Side-chain chemistry of a minibinder against a DUF1893 protein

A site that mixes hydrocarbon, charged groups and exposed backbone poses a chemical problem: a binder has to cover the nonpolar surface without leaving polar groups stripped of water and unpaired. The target here, a DUF1893 domain-containing protein from Spirochaetota, presented such a site to a 65-residue helical minibinder. All structures and binding effects described are computed predictions, not experimental findings.

Target sequence: MRPSLELFSDSLRVFSSAGKWLHPLFELEDFLAGSSLARDALSLRDRIVGKAAALLIARLGIRRVHAEILSEPGKEVLEAARVSLSWDQLVPVISCRTESDLAGIQDPQEAYALLRQRAGR

Starting binder sequence: QSIEELFSPENREEYEDYLEQLLSLYRQFKKQGAKSPQAAAMMAELEEEILENMEEMAEAAAKAQ

A model of the two together, with the target as the first chain:
């Protein structure tokens, strides 16, 4: 299985996950918490980035992101966070419970609290 | 991940949410049609993962009975 999420320092892959849903981003948070890497110098590739993933990414302080699939709400979040952003496919929306629940939330810390509880902390 | 962990309400909710996400994307790409080998590969990957998740949920549901 190819990783759904990869993190690079220049050309070196320093983290990867093949997890589902938002779990790779929680695993990434744990990895970065134990690391001395300068987050603003890292590049992230993620397979599917909606609003939820975008808010978690912005909270982590990562400044370079490539999303294979990006939603317009995710794009808005990452642009507002001034992330250097690219994508393969842009979609108007991702229709699922998590995205619906975050429709009125703009604060990454508020989103993190909700999403972390759903992930079982 | 053990099958017992898949029976938890939190894991089941996550699986359902993820499946909804995959279906939402698949439907959108299917409406647009595959316009390149890369887009076709992406749709095939989504379809494969959708089927895998449905099978895992069905297996977990059968063991919960």
């Amino acid at each position: 299985m190819r990783p759904s999420l990869e993190l690079f320092s220049d050309s070196l892959r320093v983290f990867s996950s093949a997890g589902k849903w938002l779990h790779p981003l929680f695993e990434l948070e744990d990895f970065l918490a134990g690391s001395s890497l300068a987050r603003d110098a890292l590049s992230l590739r993620d397979r599917i980035v909606g609003k939820a993933a975008a808010l978690l990414i912005a909270r982590l302080g990562i400044r370079r992101v490539h999303a294979e699939i990006l939603s317009e709400p995710g794009k808005e979040v990452l642009e507002a966070a001034r992330v250097s952003l690219s994508w393969d496919q842009l979609v108007p929306v991702i229709s699922c419970r998590t995205e619906s629940d975050l429709a009125g939330i703009q604060d990454p810390q508020e989103a993190y609290a909700l999403l972390r509880q759903r992930a079982g902390r | 991940q053990s099958i017992e962990e898949l029976f938890s309400p939190e894991n089941r909710e996550e699986y359902e949410d993820y499946l909804e996400q995959l279906l939402s994307l698949y439907r959108q790409f299917k409406k647009q049609g595959a316009k390149s080998p890369q887009a076709a590969a992406m749709m095939a990957e989504l379809e494969e993962e959708i089927l895998e998740n449905m099978e895992e949920m069905a297996e977990a549901a059968a063991k919960a009975q």

The binder met the target through its second and third helices. Each design was made from the best design so far, initially the starting sequence, and all substitutions were in the binder.

Design 1. M42Q replaced a third-helix methionine that lay against target I69 and Q89. Predicted affinity stayed about level, and the substitution was not kept. The glutamine still touched I69 and exchanged the Q89 contact for a hydrogen bond to target R47, perhaps an even trade.

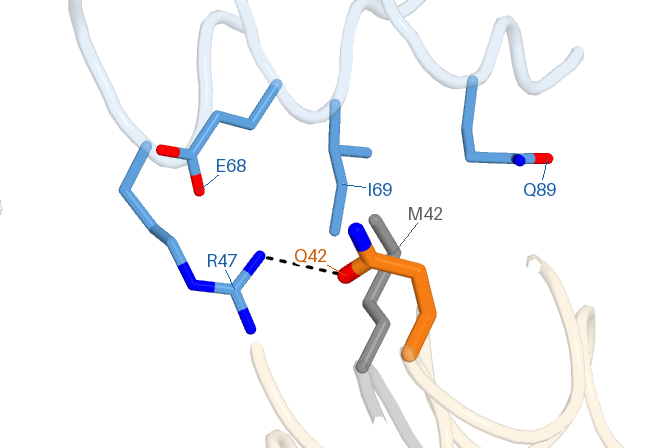
M42Q near target R47, I69 and Q89, with the old side chain gray, the new one orange and target residues blue. Only one of the repeated predictions is pictured each time, with dashes for its possible hydrogen bonds; the discussion ignores those that don't recur across predictions.

Design 2. F29A removed a second-helix aromatic ring that rested on target I69, Q89 and V91. In this variant, the modelled interaction was weakened. Alanine made no lasting contact with the target, probably because a methyl group could not reach the surface the ring had covered.

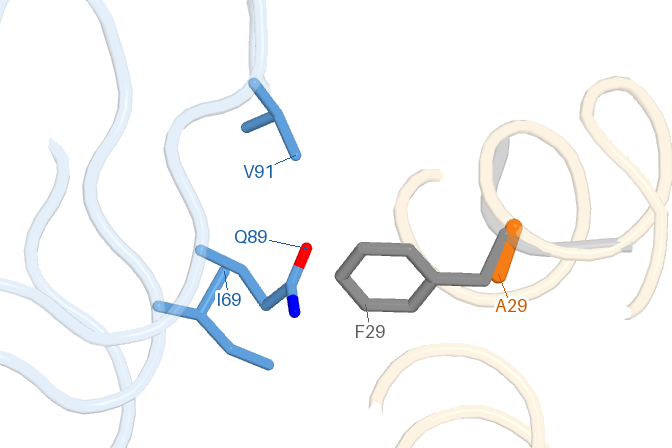
F29A beside target I69, Q89 and V91.

Design 3. F29T replaced the same ring with a small, branched, polar side chain. The variant was predicted to engage the target less strongly than the starting design. Threonine reached only target Q89, although binder Q28 picked up a contact with target V91. Together with the alanine result, this suggested that position 29 needed nonpolar bulk, and F29 stayed.

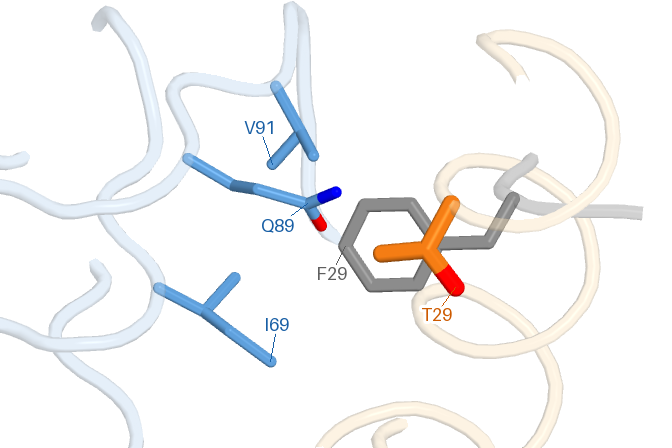
F29T beside target I69, Q89 and V91.

Design 4. E14Q neutralized a second-helix glutamate that sat against target W21 and H23 and hydrogen-bonded to the histidine. The binder's predicted hold tightened, making this the best design so far. Glutamine kept the W21 contact and the H23 bond, and also met target R118, bonding to its backbone. Elsewhere, binder E52 gained a salt bridge to target K20. An amide can donate a hydrogen bond where a carboxylate cannot, which may explain the gain.

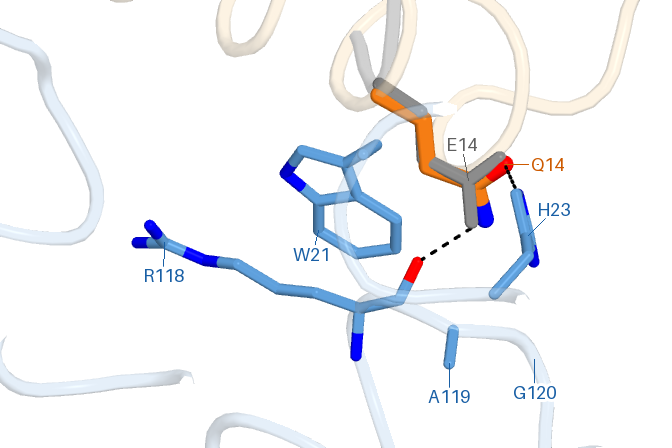
E14Q among target W21, H23 and R118.

Design 5. L22E, made with Q14 now in place, put a charge on the second helix where leucine had only grazed target I48. Set against the best design so far, it was a weaker binder in the prediction. The glutamate formed a salt bridge with target R47, while binder E52 lost its bridge to target K20. The new pair may not have repaid the cost of desolvating a carboxylate.

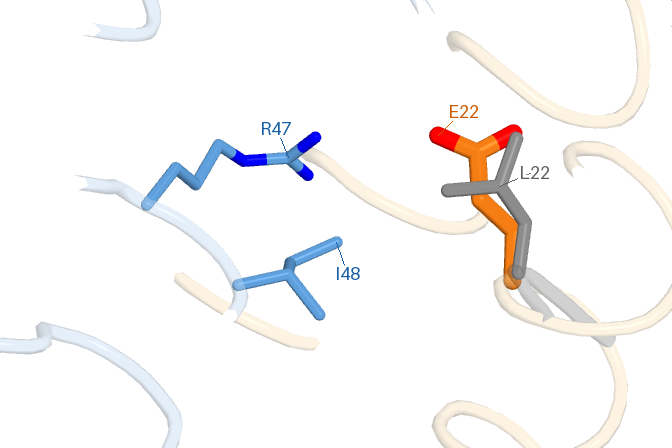
L22E near target R47 and I48.

Design 6. Q21E changed a second-helix glutamine nestled against target I48, I94 and C96. The sequence was computed to bind about as tightly as before and was not kept. Glutamate touched the same residues, suggesting that shape mattered more here than charge.

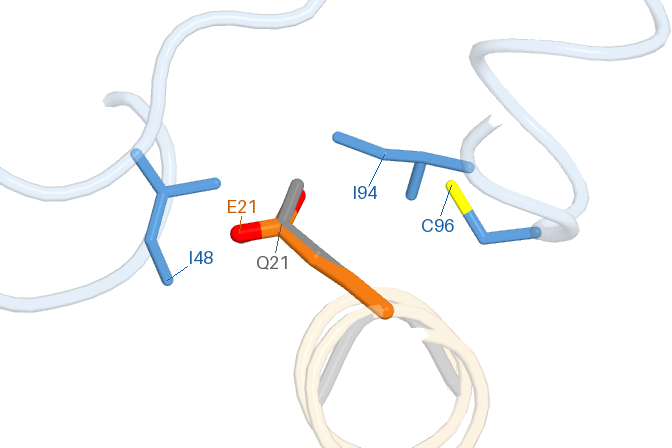
Q21E against target I48, I94 and C96.

Design 7. N53L replaced a third-helix asparagine that just brushed target K20. Predicted affinity was essentially unchanged, so N53 stayed. Leucine settled against K20, but the salt bridge from binder E52 to that lysine disappeared, and the effects may have cancelled.

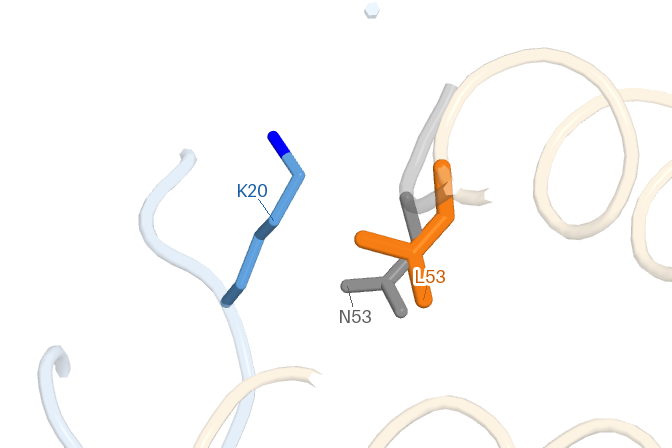
N53L beside target K20.

Design 8. E10R reversed a charge early in the second helix, where glutamate skimmed target Q117, R118 and G120. The modelled interaction was preserved at about the same strength, and the design was set aside. Arginine lay along R118 and G120 and hydrogen-bonded to the Q117 backbone. Such peripheral contacts may barely repay the cost of ordering a flexible side chain.

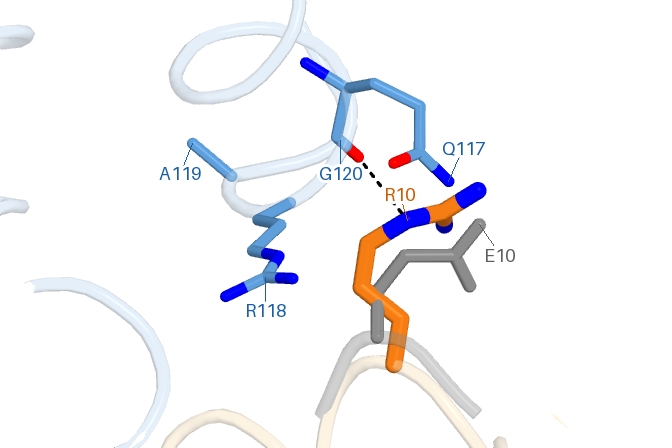
E10R near target Q117, R118 and G120.

Design 9. Q21E+A39Q+M42I altered the glutamine facing target I48, I94 and C96, a third-helix alanine with no regular partner, and the methionine on target I69 and Q89. The variant was predicted to engage the target about as strongly as the best design so far, which it did not replace. E21 and I42 retained their predecessors' contacts, Q39 hardly reached target Q89, and binder E16 gained a salt bridge to target R97. Largely conserved packing was consistent with the result.

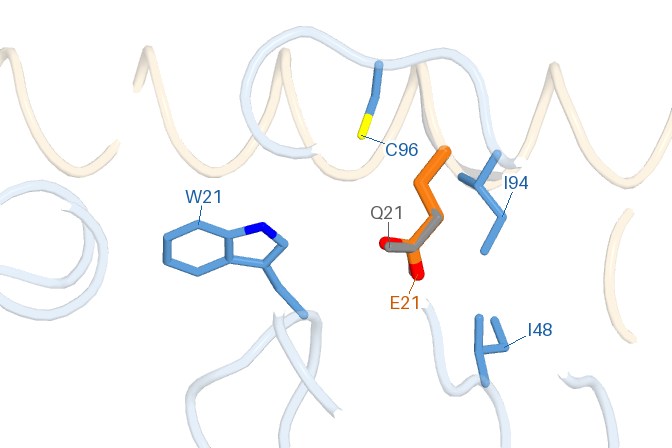
Q21E among target W21, I48, I94 and C96.

Design 10. E20M replaced a second-helix glutamate that touched target C96 and hydrogen-bonded to the backbone of target R97. The predicted hold was about the same, and E20 stayed. Methionine kept only the C96 contact. Elsewhere, binder Y15 bonded to target K20 as binder E52 let go of it. The backbone bond seemed either dispensable or offset by other changes.

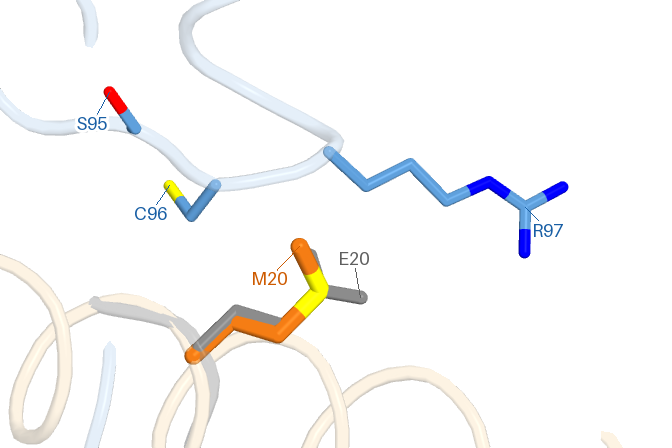
E20M beside target S95, C96 and R97.

Design 11. E20Q turned the same glutamate, next to target C96 and R97, into its amide. The result was a roughly equivalent binder in the prediction and was not adopted. Glutamine preserved both the packing and the backbone bond, so a negative charge appeared unnecessary here.

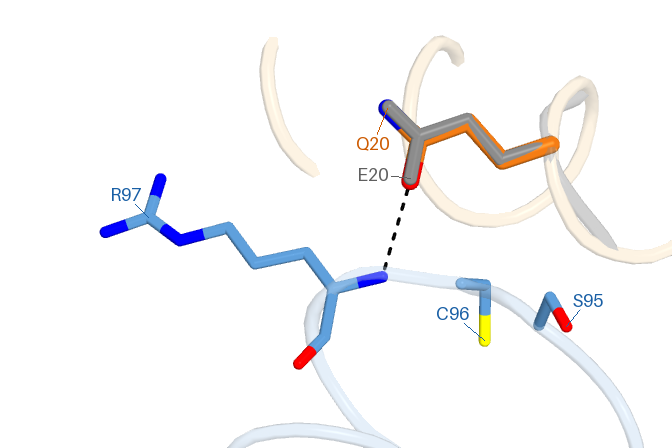
E20Q beside target S95, C96 and R97.

Design 12. Q28Y+Q38K+N53D replaced a second-helix glutamine bonded to the backbone of target V93, and third-helix residues in faint contact with target D88 and K20, respectively. The sequence was computed to bind with little change in tightness and was not kept. Y28 traded the hydrogen bond for packing against target V91 and P92, K38 grazed target Q89, and D53 formed a salt bridge with K20. Binder M42 lost its Q89 contact, while binder E45 lost both its bridge to target R2 and its proximity to the like-charged target E68. Gains and losses may have balanced.

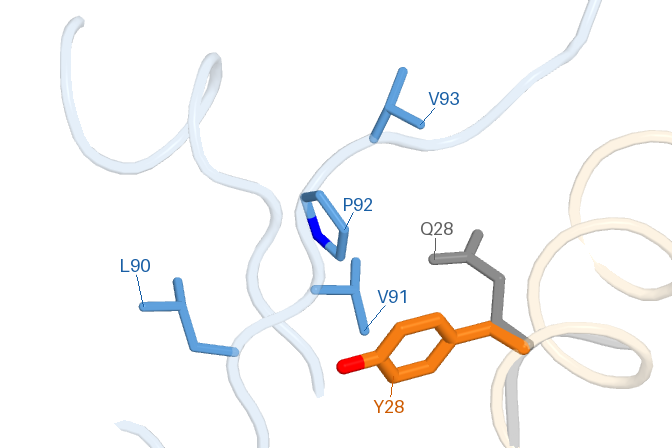
Q28Y near target V91, P92 and V93.

Design 13. E10Q neutralized the glutamate at the fringe of target Q117, R118 and G120. Predicted affinity remained near parity, and the substitution was dropped. Glutamine hydrogen-bonded to the Q117 backbone, as arginine had, again to no evident benefit, possibly because water competed well at this edge.

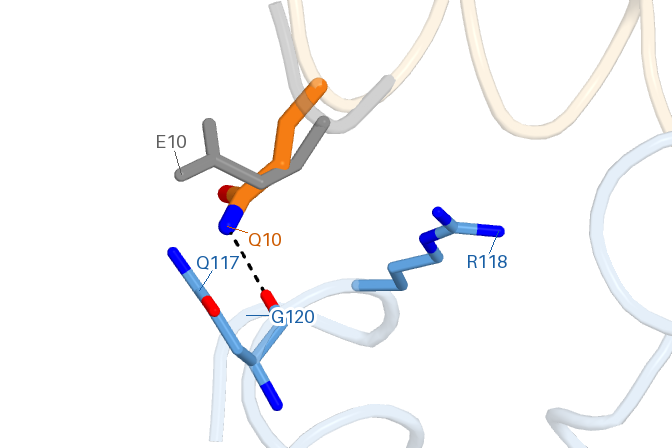
E10Q near target Q117, R118 and G120.

Design 14. D17K+E20Q+E56T altered both contacting helices. Binder D17 had hydrogen-bonded to target W21 and T98 and to the backbone of R97 and T98, while resting against C96. Binder E20 had met C96 and R97, and binder E56 had lightly touched target K20. The predicted hold loosened greatly, and the design was discarded. The binder could not be placed reliably, so no new contacts could be assigned. Since E20Q alone had been tolerated and E56 was marginal, the likeliest cause was a long, positive lysine in a site suited to a short hydrogen-bond acceptor, although D17K was never tested alone.

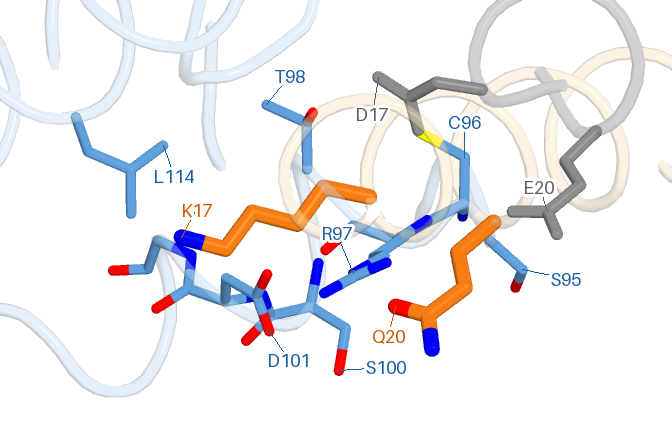
D17K and E20Q, laid onto the earlier design's pose, near target C96, R97 and T98.

Design 15. E10R+A39Q+E49D changed the glutamate skimming target Q117, R118 and G120, the alanine without a steady partner, and a third-helix glutamate salt-bridged to target R47. The variant was predicted to engage the target more strongly than the best design so far, and all three substitutions were carried forward. R10 lay against R118 and G120, Q39 brushed target Q89, and the shorter D49 kept the bridge to R47, against which binder E45 now also packed. E10R alone and A39Q in another combination had made little difference, so E49D or a joint effect may have been responsible. The contacts did not settle which.

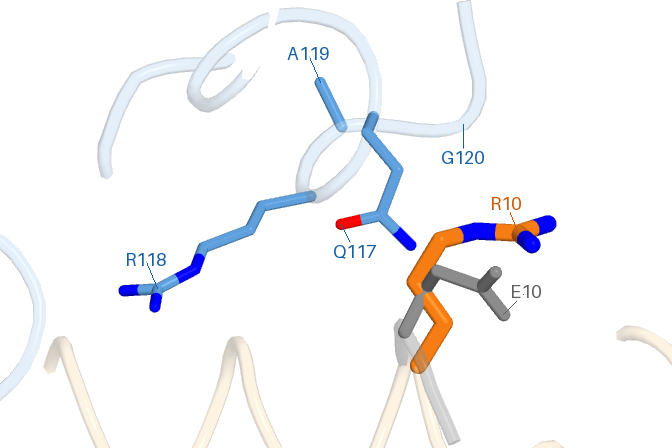
E10R alongside target Q117, R118, A119 and G120.

Design 16. R10S shortened the new arginine that lay on target R118 and G120. The predicted hold hardly changed, and R10 stayed. Serine made only glancing contact with R118, further suggesting that the arginine's packing contributed little.

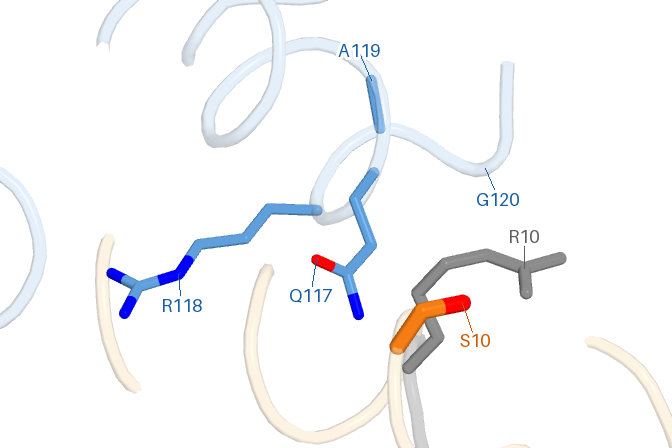
R10S near target Q117, R118 and G120.

Design 17. L25T+F29Q+E52Y replaced a second-helix leucine seated among target I48, I69, V91 and I94, the ring on target I69, Q89 and V91, and the third-helix glutamate paired with target K20. The variant was a far weaker binder in the prediction and was rejected. The binder shifted on the target: T25 retained only I69, Q29 touched I69 and hydrogen-bonded to Q89, and Y52 scarcely reached K20. Binder Q28 lost its bond to the target V93 backbone, and binder M42 lost Q89. Poorer coverage of the nonpolar patch was a plausible cause, though the individual effects could not be separated.

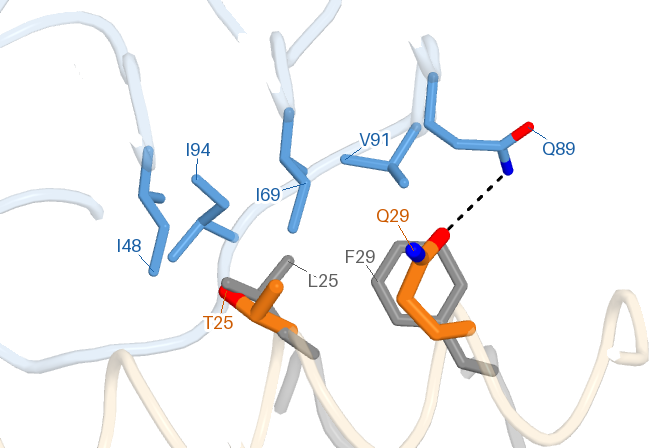
L25T and F29Q among target I48, I69, Q89, V91 and I94.

The best design overall was design 15, carrying E10R+E14Q+A39Q+E49D. It was predicted to bind far better than the start, with a confidently modelled interface.

Final binder sequence: QSIEELFSPRNREQYEDYLEQLLSLYRQFKKQGAKSPQQAAMMAELEEDILENMEEMAEAAAKAQ

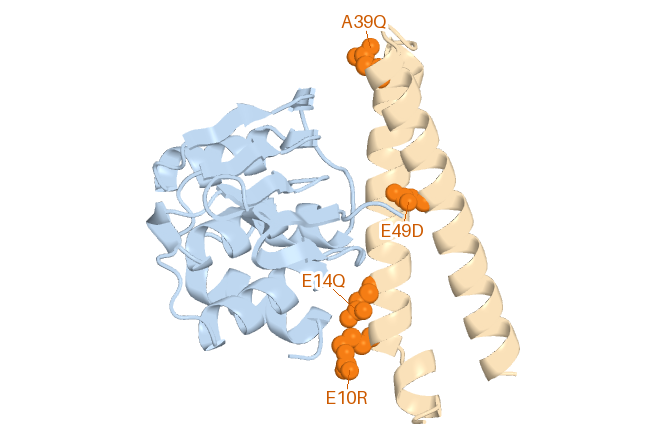
The final complex, with the target pale blue, the binder pale orange and side chains that differ from the start as orange spheres.

The predictions favored a binder that covered the patch of target I48, I69, V91 and I94 with large nonpolar side chains, L25 and F29, and offered a short acceptor, D17, to target W21, T98 and the nearby backbone. The evidence was direct for F29, whereas for L25 and D17 it came from combined substitutions. At binder position 14, an amide able to bond to both target H23 and the R118 backbone was preferred to an acid. The favored design also kept acidic side chains at positions 45 and 49 facing target R47, and at 52 and 56 facing target K20.

Binder positions 10, 20, 21, 42 and 53 tolerated the alternatives tried, and an added contact there was no guarantee of higher predicted affinity. The predictions argued against small residues at 29 and an acid at 22 and, less directly, against a polar residue at 25 or a long cation at 17.